# Designing an antibody Fv against ThiS

The target is the sulfur carrier protein ThiS from a BD1-7 clade bacterium.

Target sequence: MIDVSINDQKRTFDGPLSIEAVLEETGYEARKVAVAINTNFVPRSGYAEAIIKAGDKIDILAAVQGG

Starting Fv: VH: QVQLQQSGGGSVKPGGSLKLSCSASGFTVINALMSWVRQTPEKRLEWVASMGILGPIKYPDTVKGRFTISRDTVKNIVYLQMSSLRSEDTAMYYCVRIRRRGAYWGQGTTVTVSS VL: DVLLTQTPLSLPVSLGEQASISCRSSQSLVNSGGRNNLEWYLQKPGQSPKLLIYKASNRASGVPDRFSGSGSGTDFTLKISRVEAEDLGIYYCFQRLRNPWTFGGGTKLEIK

Backbone model:
């Protein structure tokens, strides 16, 4: 179990997973969001390799949806 | 162990309303991607609503504006409010928890819309 | 919308035979990480659908190794190497890469 922050809300996951997996669990379309881990932008090509770990602060923004 | 217990189905006339309930145990609905999927009498499956962990709510155009997914995070229940019902909404409605490597489906609740 | 077309619609088999089910997508199901975002479900008589295969080729937990998924892009296949009575039911392919999420029309596996 790992605890992270997603958009300032605590979320708990069974072990570490990629940002790709996080988006699939959260219901976001990967092509319609921007993601940062600990304020560091994660390009979409890197979602599968970007593994979250305990204590990470994750920001998911719908900026590509017109915003 | 994960369980999804559904209730609230029944028969209504066209234009009517129903609210389906899905009581979850073994996980918290606030931490889950929850969805509703219906199965027509012809055995076709159709996604009708989803609600993500952070609250992104999506519907297909066929039900948008008529159906509303919601949740009660204290009671750990997911709802589907259906209004302006039509005969083509007749189906078995499943509450589904979507996971990356799996999904758990409730037992199904029948909705019949007929005059 | 992503249209998933399954063939055949009905597949009568004898126990012990191999079965093969096709799913064709109107759009590529390759996600940003290069993986094929296609799932296979089995609905046995009187039961809710259950996941068999995720990401086109990975068996879900508890799924026997006689089930295998293959394919990429737009063309996908589910194979059952030796059909058993417990395999009978309706098989669906499913995508949730793009909204709206869509299912194939189903393939009924039944005994000859």
């Amino acid at each position: 179990m790992i605890d992270v922050s997603i958009n300032d809300q605590k979320r708990t996951f069974d072990g570490p997973l990629s940002i790709e997996a996080v988006l699939e669990e959260t219901g976001y379309e990967a092509r319609k969001v921007a993601v940062a881990i600990n304020t560091n932008f994660v390009p979409r090509s890197g979602y599968a390799e970007a593994i979250i770990k305990a204590g990470d602060k994750i920001d998911i923004l719908a900026a590509v949806q017109g915003g | 162990q994960v369980q999804l217990q559904q209730s609230g189905g029944g028969s209504v006339k066209p234009g009517g309303s129903l609210k389906l309930s899905c009581s979850a145990s073994g996980f918290t609905v606030i931490n889950a991607l929850m969805s509703w999927v219906r199965q027509t009498p012809e055995k076709r499956l159709e996604w009708v609503a989803s609600m993500g962990i952070l609250g992104p709510i999506k519907y297909p155009d066929t039900v948008k504006g008529r159906f509303t997914i919601s949740r009660d995070t204290v009671k750990n229940i997911v709802y589907l409010q259906m209004s302006s019902l039509r005969s083509e909404d007749t189906a078995m409605y499943y509450c589904v928890r979507i996971r990356r490597r799996g999904a758990y489906w409730g037992q199904g609740t029948t909705v019949t819309v007929s005059s | 919308d992503v249209l998933l077309t399954q063939t055949p619609l009905s597949l009568p088999v004898s126990l012990g035979e191999q079965a093969s089910i096709s799913c064709r997508s109107s759009q590529s199901l390759v996600n940003s990480g290069g993986r094929n975002n296609l799932e296979w479900y089995l609905q046995k008589p009187g039961q809710s659908p259950k996941l068999l295969i995720y990401k086109a080729s990975n068996r879900a937990s508890g799924v026997p190794d006689r089930f295998s998924g293959s394919g990429s892009g737009t063309d996908f296949t589910l194979k059952i190497s030796r059909v058993e009575a417990e395999d009978l039911g309706i098989y669906y392919c499913f995508q949730r890469l793009r909204n709206p999420w869509t299912f194939g029309g189903g393939t009924k596996l039944e005994i000859k």

All structures here are computational predictions, and every outcome is calculated from the modelled interface rather than measured.

## CDR-H2 and CDR-H3

The first step, H:L54S, is predicted to improve binding. (H: and L: mark the binder's heavy and light chains, target residues have no prefix, and numbering is sequential along each chain.) In CDR-H2, H:Leu54 rests against Ile6 and Tyr28. Serine keeps the Ile6 contact, packs against and hydrogen bonds to Arg11, and makes a backbone hydrogen bond to Tyr28. In this pose, a small polar group seems to suit the space beside the arginine. The replacement is carried forward.

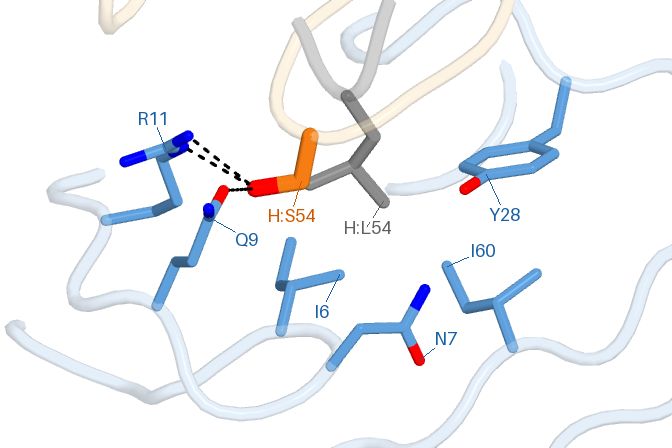
H:L54S near Ile6, Arg11 and Tyr28, with the old side chain gray, the new one orange and target residues blue. Here and below, any dashes link polar atoms that lie close in one sampled model; the text follows the consensus of the predictions, so the two can differ.

H:P56L is predicted to impair binding. The proline ring lies against Gly27 and Tyr28 in a target loop, whereas leucine only grazes Gly27. H:Ser54 also loses Ile6, and a new salt bridge from H:Lys58 to Glu29 apparently does not compensate. Proline stays.

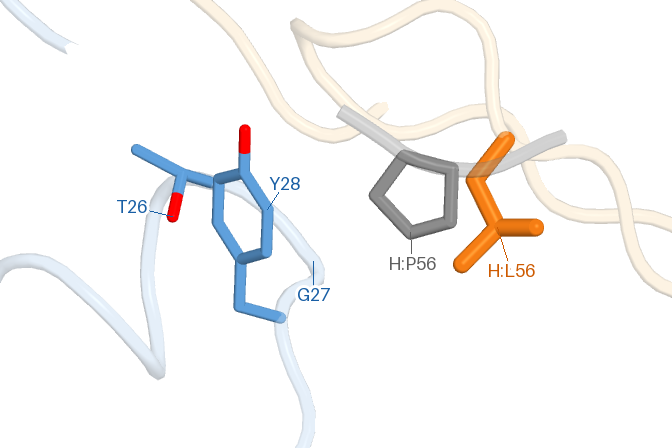
H:P56L beside Thr26, Gly27 and Tyr28.

In CDR-H3, H:R100G impairs predicted binding and is dropped. H:Arg100 lies along Ala21 and Glu25 and makes a backbone hydrogen bond to Glu25. Glycine keeps only a faint contact with Glu25, suggesting that the long side chain helps seat the loop on this helix.

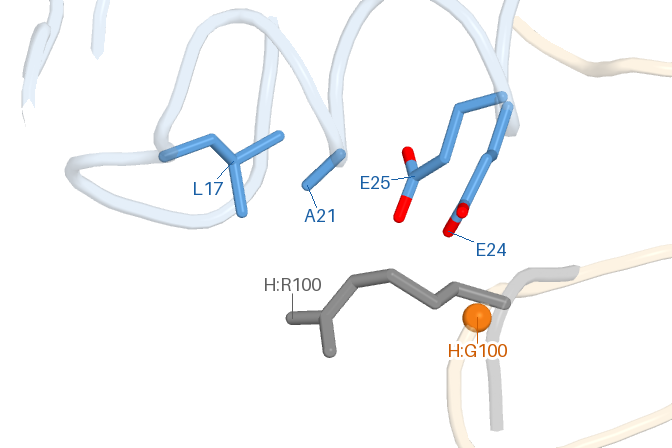
H:R100G with Ala21, Glu24 and Glu25.

## CDR-L1 and the loops around the acidic helix

L:G33L is predicted to impair binding severely. The CDR-L1 glycine sits just within reach of Glu20, and with leucine there the complex has no reliable modelled arrangement. Crowding or a changed loop shape is plausible, but there are no new contacts to confirm either. Glycine is kept.

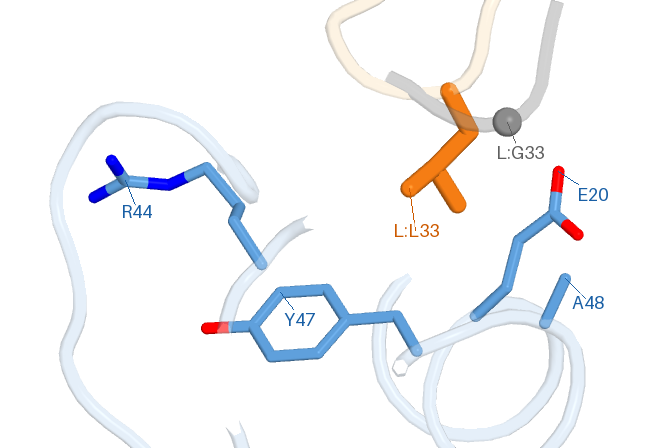
L:G33L near Glu20, Arg44 and Tyr47.

Together, H:G52L, H:R99P and L:R35L greatly impair predicted binding and are discarded. Beforehand, H:Gly52 brushes Thr26, H:Arg99 forms salt bridges with Asp14 and Glu25, and L:Arg35 forms one with Glu20. Afterwards, the binder cannot be placed with any certainty. Removing positive charges opposite an acidic surface is a likely cost, though no single replacement can be blamed.

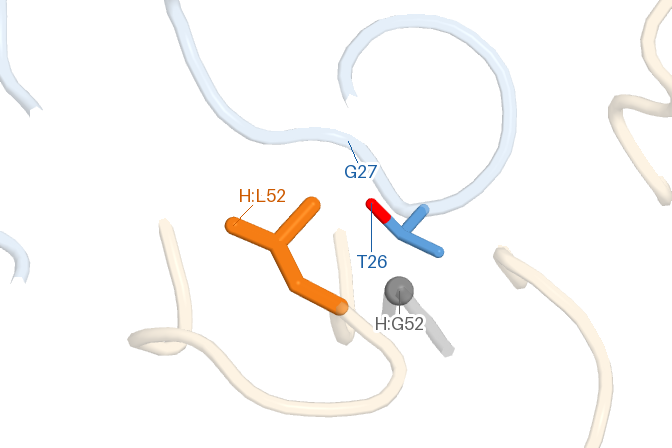
H:G52L next to Thr26 and Gly27.

On its own, L:R35H is predicted to impair binding. The salt bridge with Glu20 gives way to a marginal contact, probably because histidine is shorter than arginine and mostly uncharged at neutral pH. L:Asn31 gains a hydrogen bond to Glu24, but the best design so far keeps its arginine.

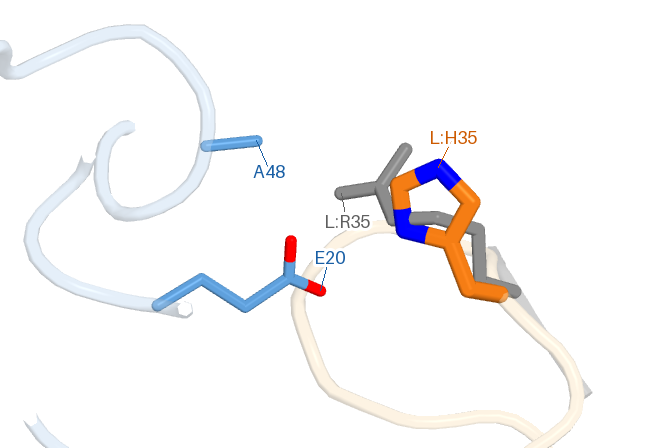
L:R35H with Glu20 and Ala48.

The next step combines H:I53T, H:G55A and L:R96Q, and is predicted to impair binding. H:Thr53 hydrogen bonds to Arg11 but loses isoleucine's packing and backbone pairing with Thr26. In CDR-L3, L:Gln96 lacks the arginine's hydrogen bond to the Glu24 backbone. H:Ala55 fits more closely against Gly27 and Tyr28, while H:Ser54 loses its Ile6 contact and its hydrogen bond to Arg11. The losses seem to outweigh the gains, although the individual effects cannot be separated. None is kept.

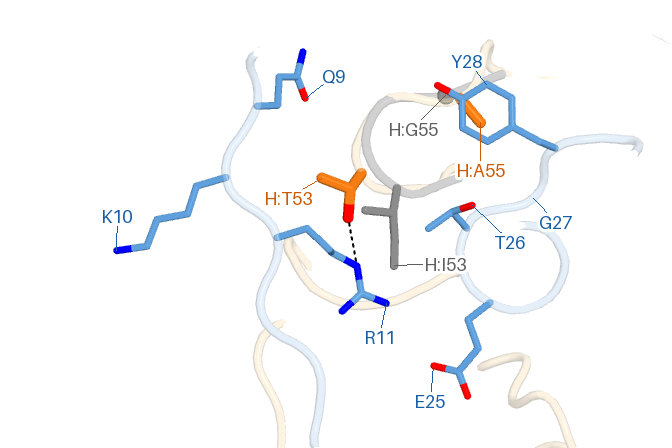
H:I53T and H:G55A among Arg11, Thr26, Gly27 and Tyr28.

Another combination, H:P56L with L:S32V and L:G33S, is predicted to improve binding. Where L:Ser32 only skims Arg44 and Tyr47, valine nestles against both, as well as Ala30 and Arg31. An aromatic ring and the hydrocarbon stems of arginines can make good surroundings for a small nonpolar group. L:Ser33 adds a hydrogen bond to Glu20, at a position where the bulkier leucine fared badly.

H:Leu56 gives up proline's contacts with Gly27 and Tyr28. Since that replacement was unfavorable alone, the gain probably comes from one or both light-chain changes. All three are carried forward.

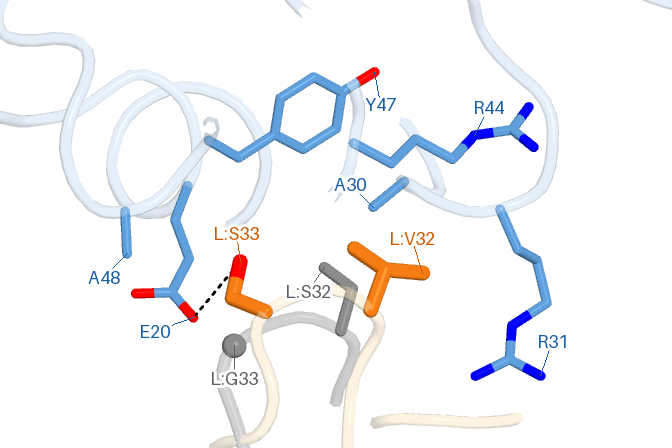
L:S32V and L:G33S with Glu20, Ala30, Arg31, Arg44 and Tyr47.

## CDR-H1 and its partner loops

Making H:A32T, H:I53Y and L:V32Q at once is predicted to impair binding sharply, and no dependable pose emerges. H:Ala32 has only a slight contact with Glu25 to lose, but H:Ile53 sits against Arg11, Thr26 and Tyr28, and L:Val32 fills the patch by Tyr47. Enlarging one nonpolar contact and making the other polar could explain the result, though none of these changes is tested alone. The set is dropped.

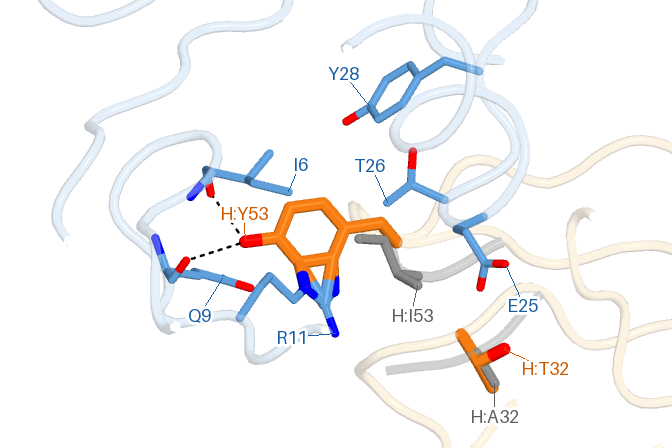
H:I53Y and H:A32T near Arg11, Glu25, Thr26 and Tyr28.

With H:A32Y, predicted binding improves. The tyrosine itself only brushes Asp14 and Glu25, so its own contacts explain little. The benefit may come from a shift in CDR-H1: H:Ile30 now lies against Arg11, and H:Asn31 packs against Thr12 and hydrogen bonds to its backbone. In exchange, H:Asn31 loses its bond to Arg11, and H:Leu33 loses Gly27 and a backbone pairing with Glu25. This becomes the best design so far.

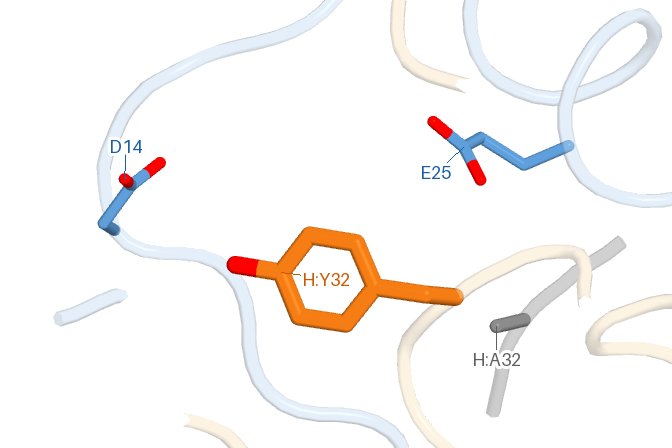
H:A32Y beside Asp14 and Glu25.

## CDR-L3

L:R98F leaves predicted binding about the same. L:Arg98 sits close to the like-charged Arg31, and phenylalanine replaces that pairing with a packing contact. Relieving the repulsion might look useful, but the contacts do not explain why it brings no clear gain. Arginine is retained.

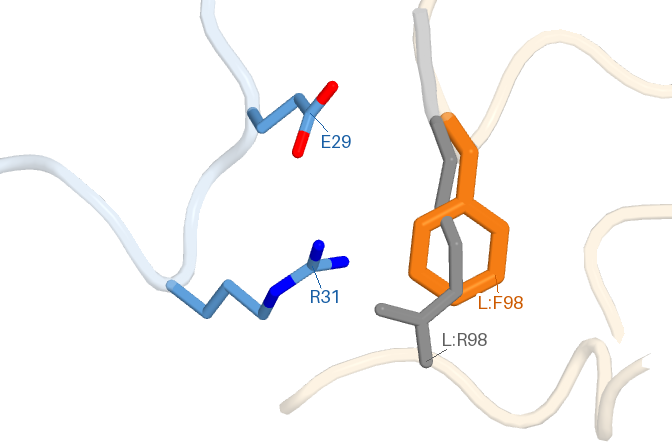
L:R98F with Glu29 and Arg31.

Next door, L:N99F is predicted to make little difference to binding. Phenylalanine keeps the backbone hydrogen bond to Glu29 and exchanges asparagine's side-chain bond for packing against Gly27 and Glu29. The trade appears roughly even, and it is not adopted.

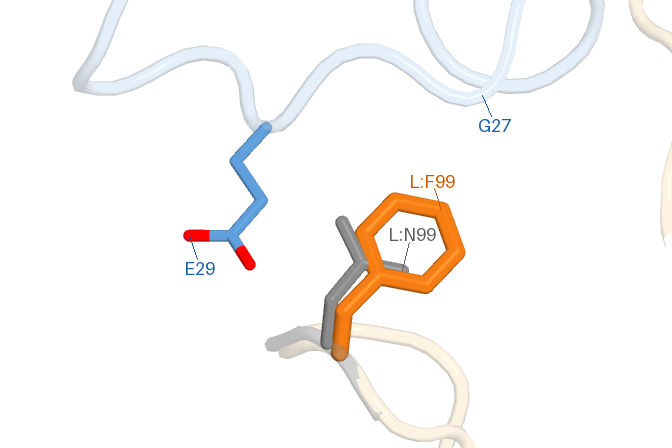
L:N99F beside Gly27 and Glu29.

## The tip of CDR-H2

H:G55N is predicted to impair binding greatly. Glycine lightly touches Gln9, while asparagine finds no lasting partner. H:Leu33 gains contacts along Glu25 to Gly27, but CDR-H1 loses packing against Arg11 and its hold on Thr12. Glycine may permit a turn that other residues distort, which would also fit the unfavorable combination containing H:G55A. Glycine stays.

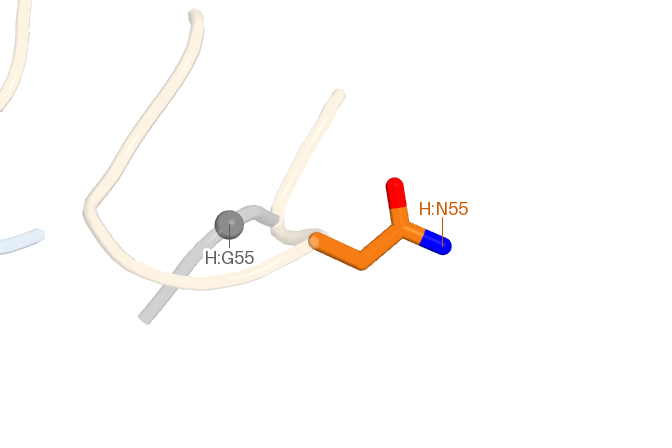
H:G55N, with the old binder laid onto the new pose and no target residue near enough to draw.

Swapping one isomer for another, H:L56I, impairs predicted binding. In the best design so far, H:Leu56 has settled against Gly27 and Tyr28, and isoleucine touches the same pair. The losses lie elsewhere: H:Ile30 lets go of Arg11, and H:Asn31 loses its bond to the Thr12 backbone. Branching nearer the backbone may shift how the heavy chain sits. Leucine is kept.

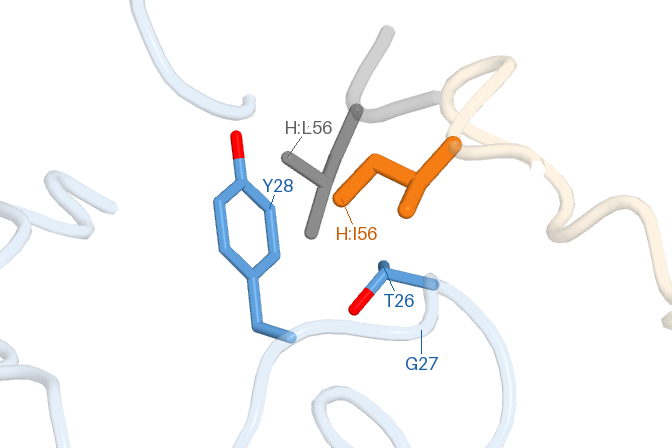
H:L56I with Thr26, Gly27 and Tyr28.

At the same position, H:L56W is predicted to impair binding by a wide margin. Tryptophan keeps Tyr28 but loses Gly27, and the same CDR-H1 contacts disappear. A new salt bridge from H:Arg100 to Glu25 and a hydrogen bond from H:Ser54 to the Thr26 backbone do not rescue it. The ring may be too large to lie flush on this loop, and the replacement is discarded.

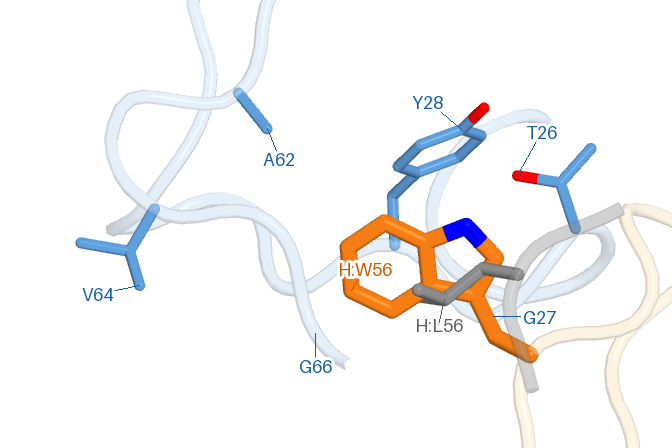
H:L56W near Gly27, Tyr28, Ala62 and Val64.

H:S54L, which restores the starting residue, is predicted to improve binding. By this point H:Ser54 no longer has its hydrogen bonds to Arg11 and Tyr28 and rests only against Thr26. Leucine keeps that contact and reaches Ile6, while H:Ile53 trades Ile6 for packing against Arg11. Serine's earlier advantage probably depended on those polar bonds, and without them a larger nonpolar side chain fits better. The replacement is kept.

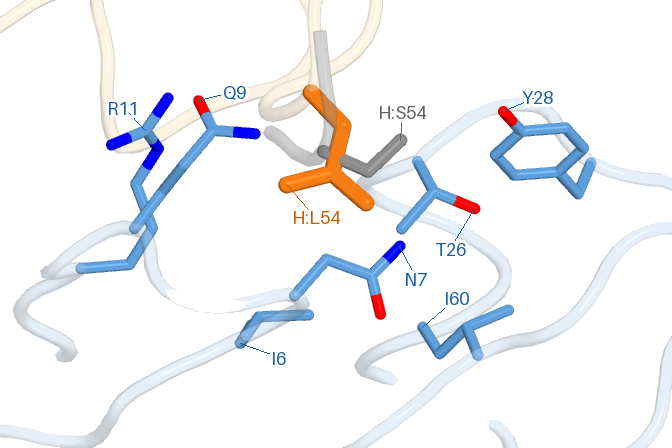
H:S54L among Ile6, Arg11, Thr26 and Tyr28.

## The whole interface

The best design overall carries H:A32Y, H:P56L, L:S32V and L:G33S. It is predicted to bind far better than the start, and its interface is modelled with confidence.

Final Fv: VH: QVQLQQSGGGSVKPGGSLKLSCSASGFTVINYLMSWVRQTPEKRLEWVASMGILGLIKYPDTVKGRFTISRDTVKNIVYLQMSSLRSEDTAMYYCVRIRRRGAYWGQGTTVTVSS VL: DVLLTQTPLSLPVSLGEQASISCRSSQSLVNVSGRNNLEWYLQKPGQSPKLLIYKASNRASGVPDRFSGSGSGTDFTLKISRVEAEDLGIYYCFQRLRNPWTFGGGTKLEIK

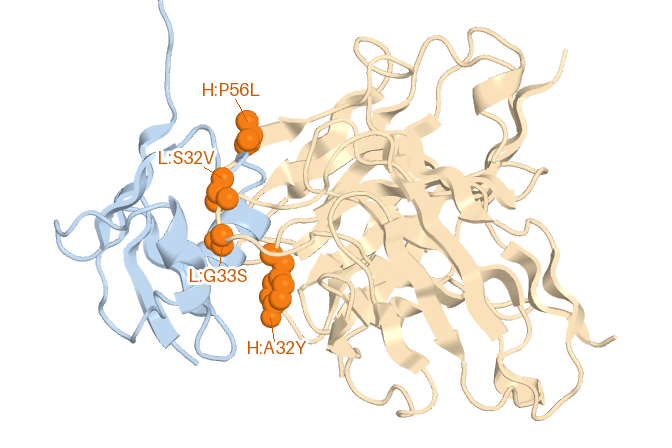
The final complex, with ThiS pale blue, the binder pale orange and side chains that differ from the start as orange spheres.

The predictions favor long, positively charged side chains facing the target's acidic residues: H:Arg99 at Asp14 and Glu25, L:Arg35 at Glu20, and L:Lys55 and L:Arg96 at Glu24. Of these, only L:Arg35 is tested by a single replacement.

Around those charges, they favor aliphatic packing: L:Val32 by Arg44 and Tyr47, H:Ile53 against Arg11, Phe13 and Thr26, and H:Leu56 over Gly27 and Tyr28. CDR-H2 preferences depend on the pose. Proline outperforms leucine at H:56 in an earlier setting, and H:54 suits serine when it can hydrogen bond but leucine otherwise. In CDR-H1, tyrosine is favored at H:32, along with the contacts from H:Ile30 and H:Asn31 to the Arg11–Thr12 strand.

The predictions argue against leucine at L:33, histidine at L:35, isoleucine or tryptophan at H:56, and removing the side chain of H:Arg100. They also favor leaving H:Gly55 alone, even though it makes almost no contact itself.